The target was an anti-sigma factor antagonist from Eubacteriales.

Target sequence (residues unprefixed): MNILKVKDKDCMTIALEGRLDTVTAPEMVETVKELDCKELVVDLEKLEYISSAGLRALLVCKKAADQCGASFCVKNPTQPVFEVMRMSGFDKVLTIQRD

Starting antibody Fv (heavy chain H:, light chain L:, each numbered sequentially): VH: EVQLVQSGAEVKKPGASVKVSCKASGYTFTLDDMYWVRQAPGQGLEWIGEIDPRGGKGNFNEKFKSRATLTVDTSTSTAYLELSSLRSEDTAVYYCARFFPYDYWGQGTLVTVSS VL: DIQMTQSPSSLSASVGDRVTITCKASQNVDGLLAWFQQKPGKAPKGLIRSVTILLSGVPSRFSGSGSGTDFTLTISSLQPEDFATYYCQQMYDVPETFGQGTKVEIK

Predicted structure:
């Protein structure tokens, strides 16, 4: 899994490529351990797979944003990833935006 | 048709280990996590842990972390739970399950631990 | 760990009754709450995900509601096949935890 972090003013964007699963989720969680921003965006445009561990990692990111007072959203999940989010109910828990 | 077929009942003595198998069919095994849940006689459900079938490490209830091992064999589409240092309170029905996109459970494996 | 407390522990009801079962989480679970049905000697069966989403093949007489820490499973008109034990489960944090169960018995 590739993680690209980009901060522009007070907006942190974390772009994921490949797979978010039990192997890769710890790396994602580490990226938000000391979060300091007003907006956190997790870009899933290039994410091909997400497991339940991956969904929980996104939830950890949301909690981290909440703790520092930042807004949180997930952008542009691929159709397979979005369907997993829908079937698990995470689409109602995580704010999802599309360009 | 999705099926999760578990290995048969086991009787063990305290201090032994048990390995329960869960063979999946009717879907691509590597698409979703496998969950393990147990139920002691007359009791409720207890989550043991989960494993990503593509060779990821398991996540465990801390209660079991030192004694439980979750593994997969993708060539046979089979998940395994191994529980060591068995105690009488480990007597339970052990279930494998997957929850995404649909809810499927194995038939359960009774493990009895008695002296 | 997040504790899930169900009420009541058991209830007796007649076919056709409206049945409600409550589940209280020890902290907010962000709507990551599921309901399961289990009959004696059988594996559990999922009914509801995300508080309100009925799983495929589950009769429409089952419904879920609630928010925050307080959740309810409702069976609008109890049928003979609905006599079972019902569990809630939070999927918000590890370890995932279940309520202690609510046994629904024939009156």
């Amino acid at each position: 899994m590739n993680i690209l972090k980009v901060k522009d003013k007070d907006c942190m964007t974390i772009a994921l490529e490949g797979r978010l699963d039990t192997v890769t989720a710890p790396e994602m969680v580490e990226t938000v351990k000391e979060l300091d921003c007003k907006e956190l965006v997790v870009d899933l445009e290039k994410l091909e797979y997400i497991s339940s561990a991956g969904l929980r990692a996104l939830l950890v990111c949301k909690k981290a944003a909440d703790q520092c007072g930042a807004s949180f959203c997930v952008k542009n999940p691929t159709q397979p990833v979005f369907e997993v989010m829908r079937m698990s109910g995470f689409d109602k828990v995580l704010t999802i935006q599309r360009d | 048709e999705v099926q999760l077929v578990q290995s048969g009942a086991e009787v063990k003595k305290p201090g032994a280990s048990v390995k329960v198998s869960c063979k999946a069919s009717g879907y691509t095994f590597t698409l979703d996590d496998m969950y393990w849940v147990r139920q002691a006689p007359g009791q409720g459900l207890e989550w043991i842990g989960e494993i990503d079938p593509r060779g990821g490490k398991g996540n465990f209830n801390e209660k079991f972390k030192s004694r439980a091992t979750l593994t997969v064999d993708t060539s046979t589409s089979t998940a395994y739970l191994e529980l060591s240092s068995l105690r009488s309170e480990d007597t339970a029905v052990y279930y494998c399950a997957r929850f995404f996109p649909y809810d499927y459970w194995g038939q359960g494996t009774l493990v009895t631990v008695s002296s | 760990d997040i504790q899930m407390t169900q009420s009541p522990s058991s209830l007796s009801a007649s076919v056709g009754d409206r049945v409600t079962i409550t589940c209280k989480a020890s902290q907010n679970v962000d709507g990551l709450l599921a309901w399961f049905q289990q009959k004696p000697g059988k594996a559990p069966k999922g009914l509801i995900r995300s508080v309100t989403i009925l799983l495929s093949g589950v009769p429409s007489r089952f419904s879920g509601s609630g928010s925050g820490t307080d959740f309810t499973l409702t069976i609008s008109s109890l049928q003979p096949e609905d006599f079972a034990t019902y569990y809630c489960q939070q999927m918000y944090d590890v370890p995932e935890t279940f309520g202690q169960g609510t046994k629904v018995e024939i009156k």

All structures and binding effects were computed, and none was checked by experiment.

## Round 1

L:E96W scored below the starting sequence and was discarded. In CDR-L3, L:Glu96 had formed a salt bridge with Arg56, which neutral tryptophan cannot do. The variant could not be placed reliably on the target, leaving its contacts unknown.

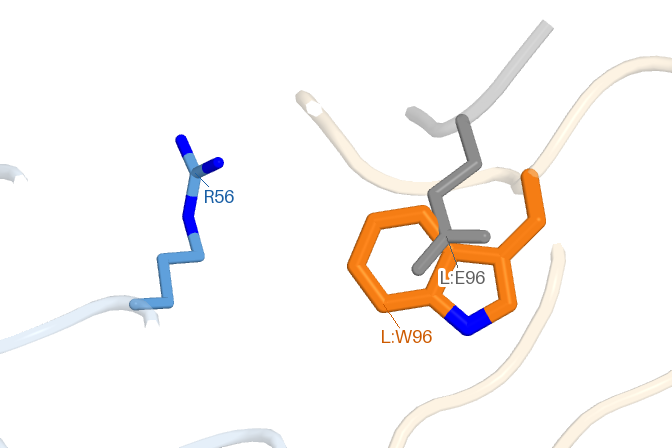
L:E96W near Arg56, with the old side chain in gray, the new one in orange and target residues in blue. Each close-up shows one of several predicted models, with close polar atoms joined by dashes; the discussion ignores those that don't recur across predictions.

## Round 2

H:K57L with L:R49Q was predicted to be tolerated, and the parent sequence was kept. The CDR-H2 leucine lost the backbone hydrogen bond from H:Lys57 to Thr22, while framework residue L:49 only grazed Met87 as either arginine or glutamine. Neither positive charge appeared essential in this background.

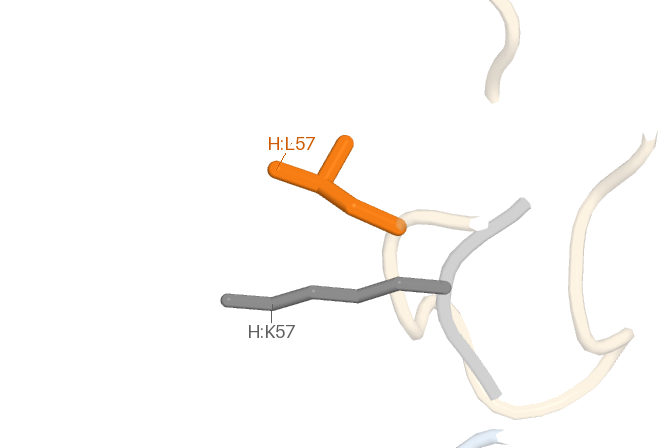
H:K57L, with no target residue close enough to be shown.

## Round 3

Together, H:D32I, H:D52W, L:L32F and L:T52E scored far below the parent sequence. H:Asp52 had sat near the like-charged Asp21, L:Leu32 had packed against Phe90 and Val93, and the other two had lacked stable contacts. The larger aromatic side chains may have crowded the interface, but no reliable complex emerged to test this.

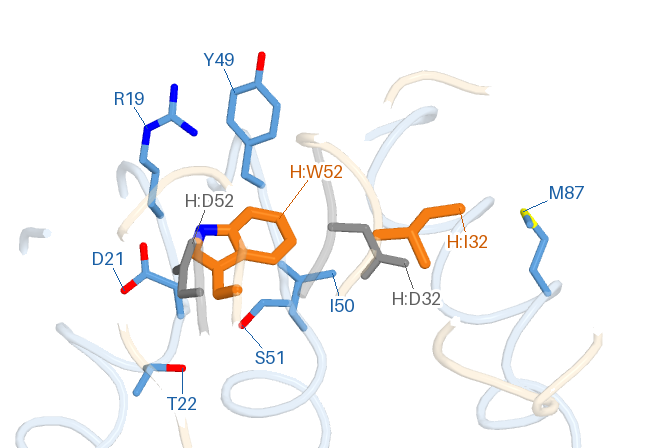
H:D52W and H:D32I with nearby target residues, including Arg19, Asp21 and Tyr49.

## Round 4

H:E50L, H:R54N, H:N59S and L:I53F scored level with the parent sequence and were not retained. Leucine removed the H:Glu50 hydrogen bond to Ser52 and salt bridge to Arg56, and H:Ser59 made no lasting contact. Gains may have compensated: H:Asn54 replaced a positive charge near Arg19 and hydrogen-bonded to Asp21, while L:Phe53 reached Met87 as well as Lys92.

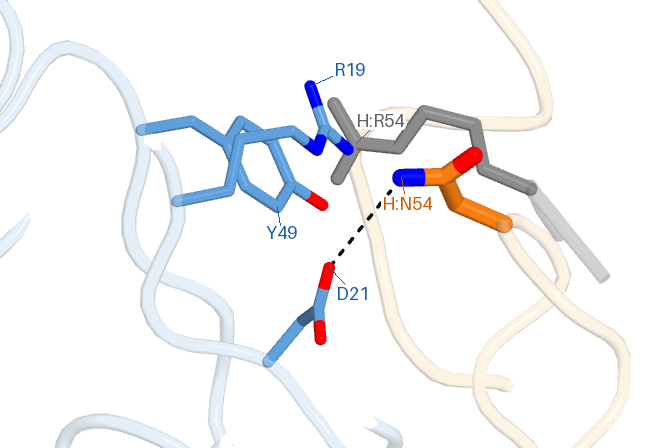
H:R54N beside Arg19, Asp21 and Tyr49.

## Round 5

L:D30E was predicted to be tolerated but did not displace the parent sequence. The longer CDR-L1 side chain preserved the salt bridge to Lys62 while bringing its negative charge near Asp66.

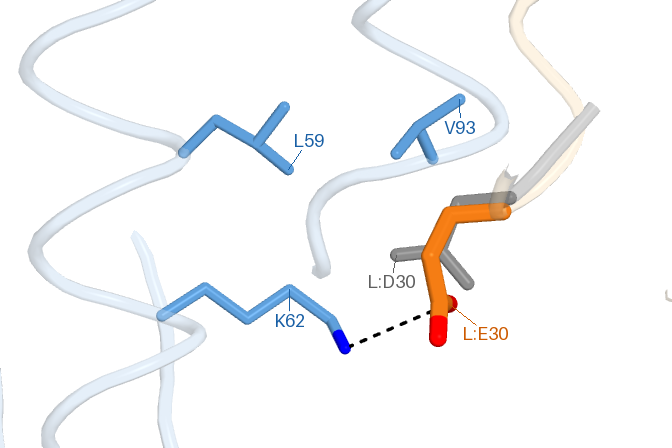
L:D30E beside Leu59, Lys62 and Val93.

## Round 6

Combining H:L31M, H:E50S, L:D30E and L:R49L left the score essentially unchanged, so the parent sequence stood. H:Met31 gained packing and a backbone hydrogen bond with Tyr49, and L:Leu49 lay against Met87. H:Ser50 gave up the bonds to Ser52 and Arg56, and L:Glu30 rested on Val93 instead of pairing with Lys62. Gains and losses apparently balanced.

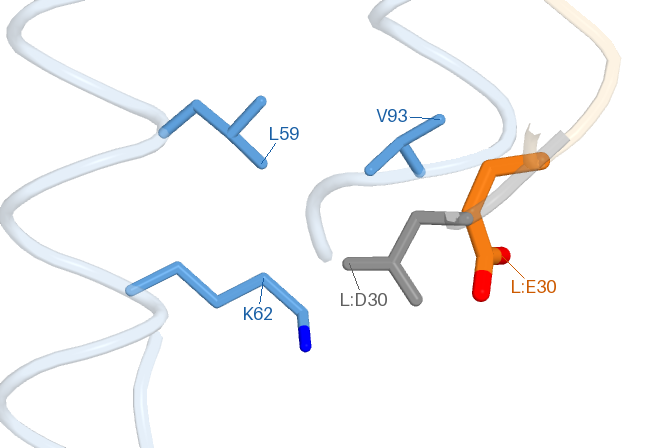
L:D30E with Leu59, Lys62 and Val93.

## Round 7

H:L31E plus H:F100L scored above the parent sequence, and both were carried forward. H:31 had no stable contact before or after. In CDR-H3, H:Phe100 had packed only against Ser88, whereas leucine also reached Val84 and Met87, suggesting that a branched aliphatic chain fitted this largely nonpolar helical patch better. L:Arg49 also gained a hydrogen bond to the Arg86 backbone. Neither substitution was tested alone.

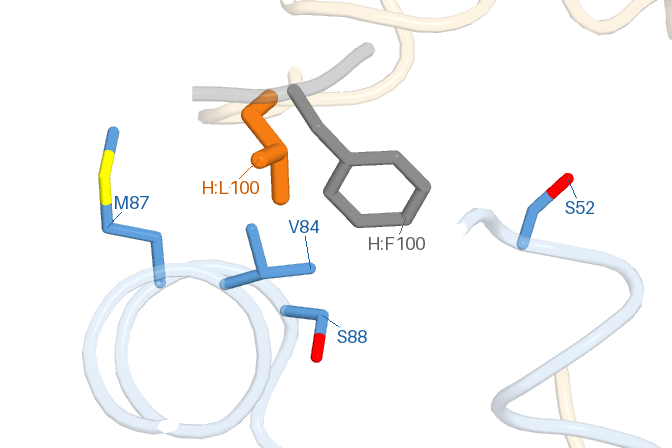
H:F100L among Ser52, Val84, Met87 and Ser88.

## Round 8

L:R49W was predicted to be severely damaging. Arginine had hydrogen-bonded to the Arg86 backbone and packed against Met87, despite the nearby like charge. Tryptophan engaged Ser88 instead, and H:Leu100 lost Met87. The arginine, replaceable earlier, seemed to matter now that it held this stretch of the target.

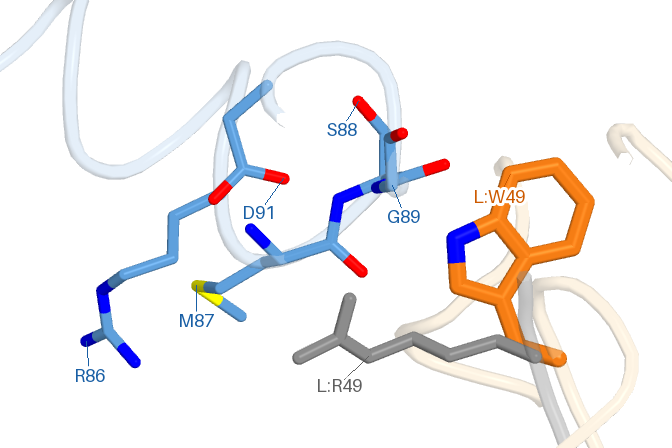
L:R49W near Arg86, Met87, Ser88 and Gly89.

## Round 9

H:D33S scored on a par with the parent sequence and was not adopted. The CDR-H1 aspartate had packed against Ser51 and Ser52 and hydrogen-bonded to both the side chain and backbone of Ser52. Serine kept the side-chain bond, suggesting that a small polar group sufficed.

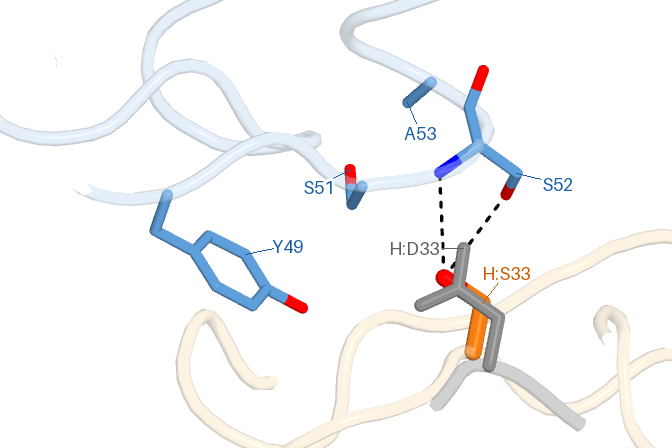
H:D33S beside Tyr49, Ser51, Ser52 and Ala53.

## Round 10

L:G31V was predicted to be advantageous and entered the parent sequence. Glycine had made no stable contact, whereas valine packed against Lys92, whose long aliphatic stem can suit a nonpolar partner. H:Asp52 also gained a salt bridge to Arg19. These gains apparently outweighed the lost light-chain salt bridges to Lys62 and Lys63.

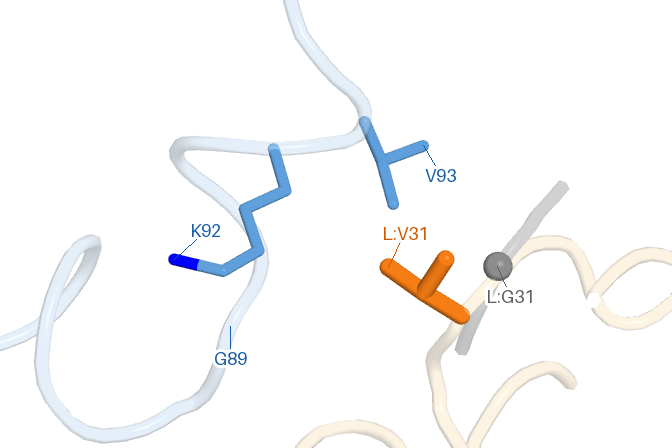
L:G31V beside Gly89, Lys92 and Val93.

## Round 11

The set H:Y102D, L:D30L, L:V94L and L:E96F scored below the parent sequence. H:Asp102 lost the tyrosine's packing and hydrogen bond at Ser88, L:Leu30 loosened the contact with Val93, and L:Leu94 left Arg56. L:Phe96 packed against Arg56 in place of the salt bridge. H:Asp33 and H:Glu50 also lost their hydrogen bonds to Ser52, so no single cause could be assigned.

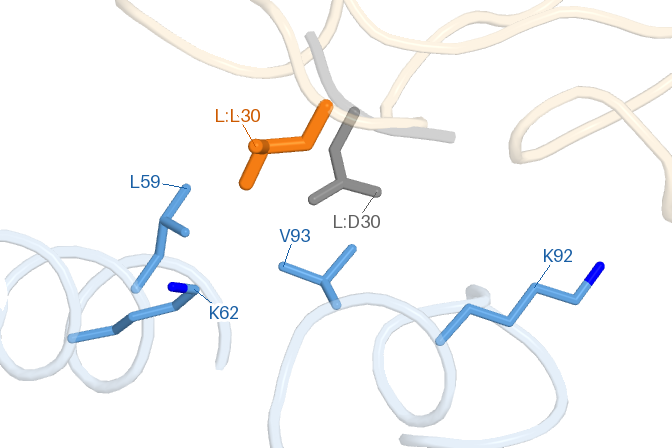
L:D30L near Leu59, Lys62, Lys92 and Val93.

## Round 12

L:E96W, applied to the current parent sequence, scored above it and was retained. Tryptophan gave up the Arg56 salt bridge and only brushed Ser52 and Arg56, while H:Asp33 gained packing against Ser51. These contacts did not readily explain the gain. The reversal from round 1 implied dependence on the substitutions accepted in between.

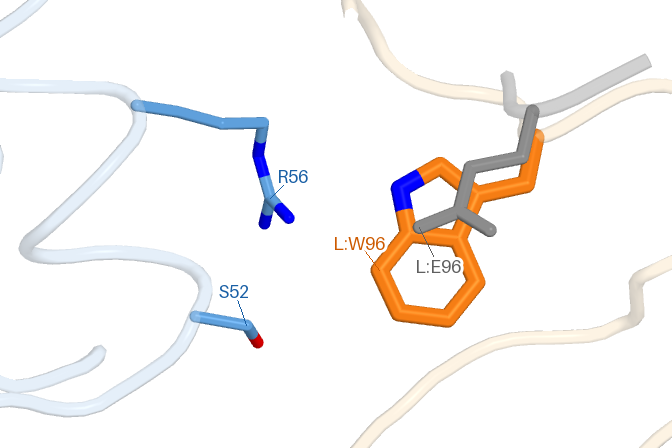
L:E96W beside Ser52 and Arg56.

## Round 13

Jointly, H:G55A, H:P101G, H:D103G and L:T52D were predicted to be advantageous, and all were carried forward. H:Ala55 packed against Asp21, where glycine had only skimmed Val23. In CDR-L2, L:Asp52 formed a salt bridge with Lys92 from a previously noncontacting position, and H:Asp52 gained a hydrogen bond to Tyr49. H:101 and H:103 lacked stable contacts before and after, so any effect was probably through CDR-H3 shape. Individual contributions remained unresolved.

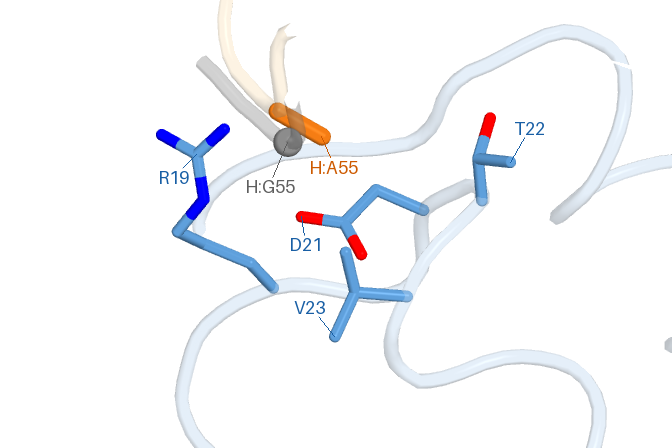
H:G55A near Arg19, Asp21, Thr22 and Val23.

## Round 14

L:R49L scored far below the parent sequence. Arginine had by then hydrogen-bonded to the backbones of both Arg86 and Met87; leucine, with no side-chain donor, merely packed against Ser88. Its tolerance in round 6, among other substitutions, predated these bonds, which probably explained the difference.

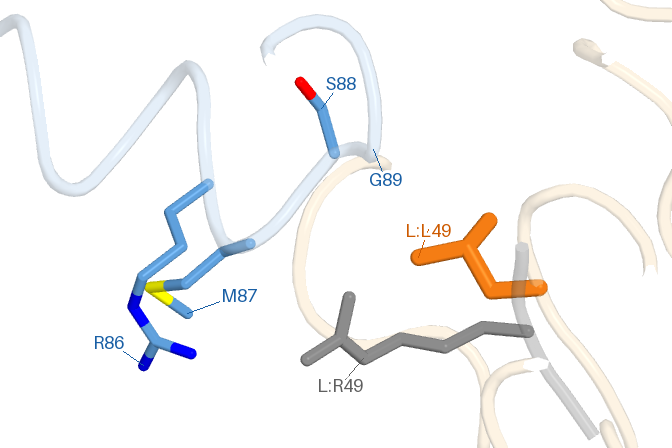
L:R49L near Arg86, Met87, Ser88 and Gly89.

## Round 15

H:D33T, H:G58A, H:F99S and L:W96L were together predicted to be damaging. H:Thr33 kept the bond to the Ser52 side chain but not its backbone, and H:58 remained marginal to Thr22. H:Ser99 traded packing against Ser52, Leu55 and Ser88 for a hydrogen bond to Ser52, which lost its contacts with L:96 and H:Glu50. Shrinking two aromatic residues plausibly left this region underpacked.

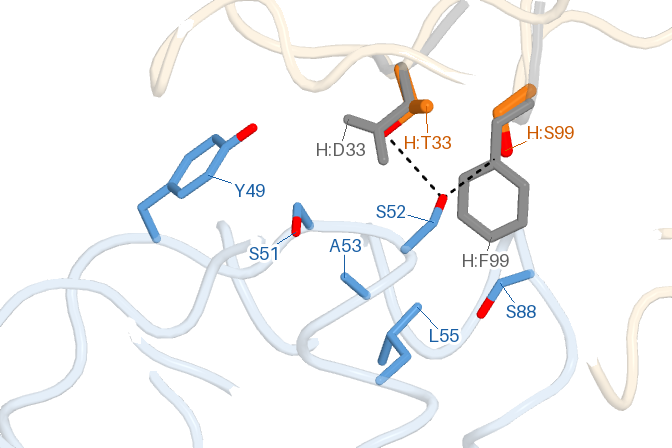
H:D33T and H:F99S near Ser51, Ser52, Leu55 and Ser88.

## Round 16

With H:D33Y, L:D30N, L:Y92H and L:D93R, the design scored far below the parent sequence. No dependable binding geometry was obtained. Previously, H:Asp33 had bonded to Ser52, L:Asp30 had touched Val93, L:Tyr92 had packed against Leu59 and Lys63, and L:Asp93 had grazed Arg56. Tyrosine may have been too bulky beside Ser52, or arginine repelled by Arg56.

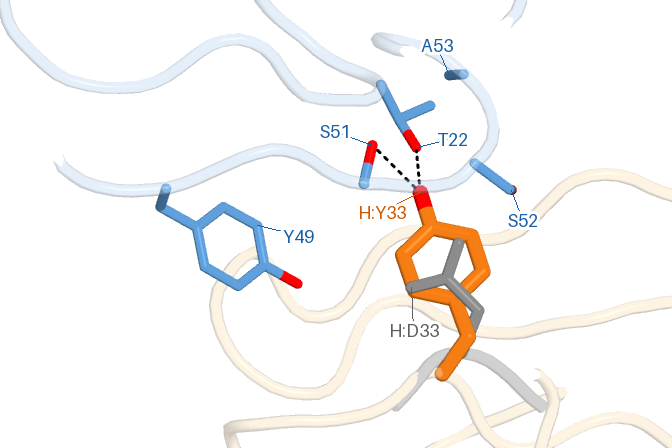
H:D33Y near Thr22, Tyr49, Ser51 and Ser52.

## Round 17

L:V31I was predicted to be tolerated, and valine was kept. Isoleucine extended the packing from Lys92 to Gly89 and Val93, but the L:Asp52 salt bridge to Lys92 disappeared, possibly cancelling the gain.

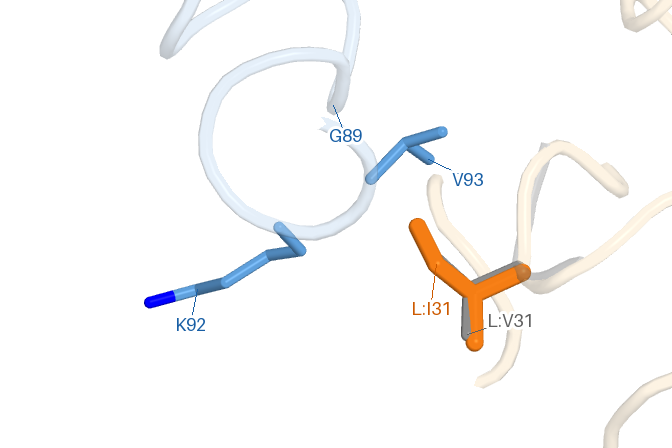
L:V31I beside Gly89, Lys92 and Val93.

## Final design and target preferences

The best design, from round 13, had the sequence: VH: EVQLVQSGAEVKKPGASVKVSCKASGYTFTEDDMYWVRQAPGQGLEWIGEIDPRAGKGNFNEKFKSRATLTVDTSTSTAYLELSSLRSEDTAVYYCARFLGYGYWGQGTLVTVSS VL: DIQMTQSPSSLSASVGDRVTITCKASQNVDVLLAWFQQKPGKAPKGLIRSVDILLSGVPSRFSGSGSGTDFTLTISSLQPEDFATYYCQQMYDVPWTFGQGTKVEIK

It carried H:L31E, H:G55A, H:F100L, H:P101G, H:D103G, L:G31V, L:T52D and L:E96W, and scored far above the start with a confidently modeled interface.

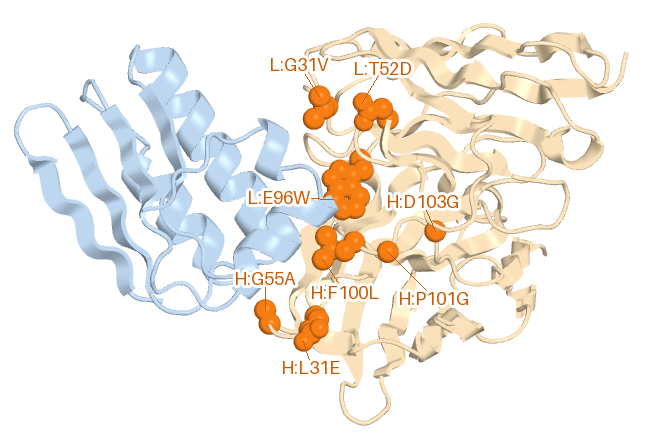
The final complex, with the target in pale blue, the binder in pale orange and substituted side chains as orange spheres.

The predictions favored nonpolar packing across the target's helices: H:Phe99 on Ser52, Leu55 and Ser88; H:Leu100 on Val84, Met87 and Ser88; L:Leu32 on Gly89, Phe90 and Val93; and L:Tyr92 on Leu59 and Lys63. Lys92 suited a branched aliphatic residue at L:31, with an acidic partner at L:52. Polar contacts came from a small hydrogen-bonding residue at H:33 facing Ser52 and from L:Arg49 at the Arg86–Met87 backbone. Arg56 paired with H:Glu50 and packed against L:Val94, while tryptophan was preferred at L:96 only in the later background.

The predictions most clearly disfavored replacing L:Arg49 with a hydrophobic residue once its hydrogen bonds had formed. On weaker evidence from grouped substitutions, they also argued against bulky aromatics at H:33 or H:52, smaller residues at H:99 and L:96, and a positive charge at L:93 near Arg56.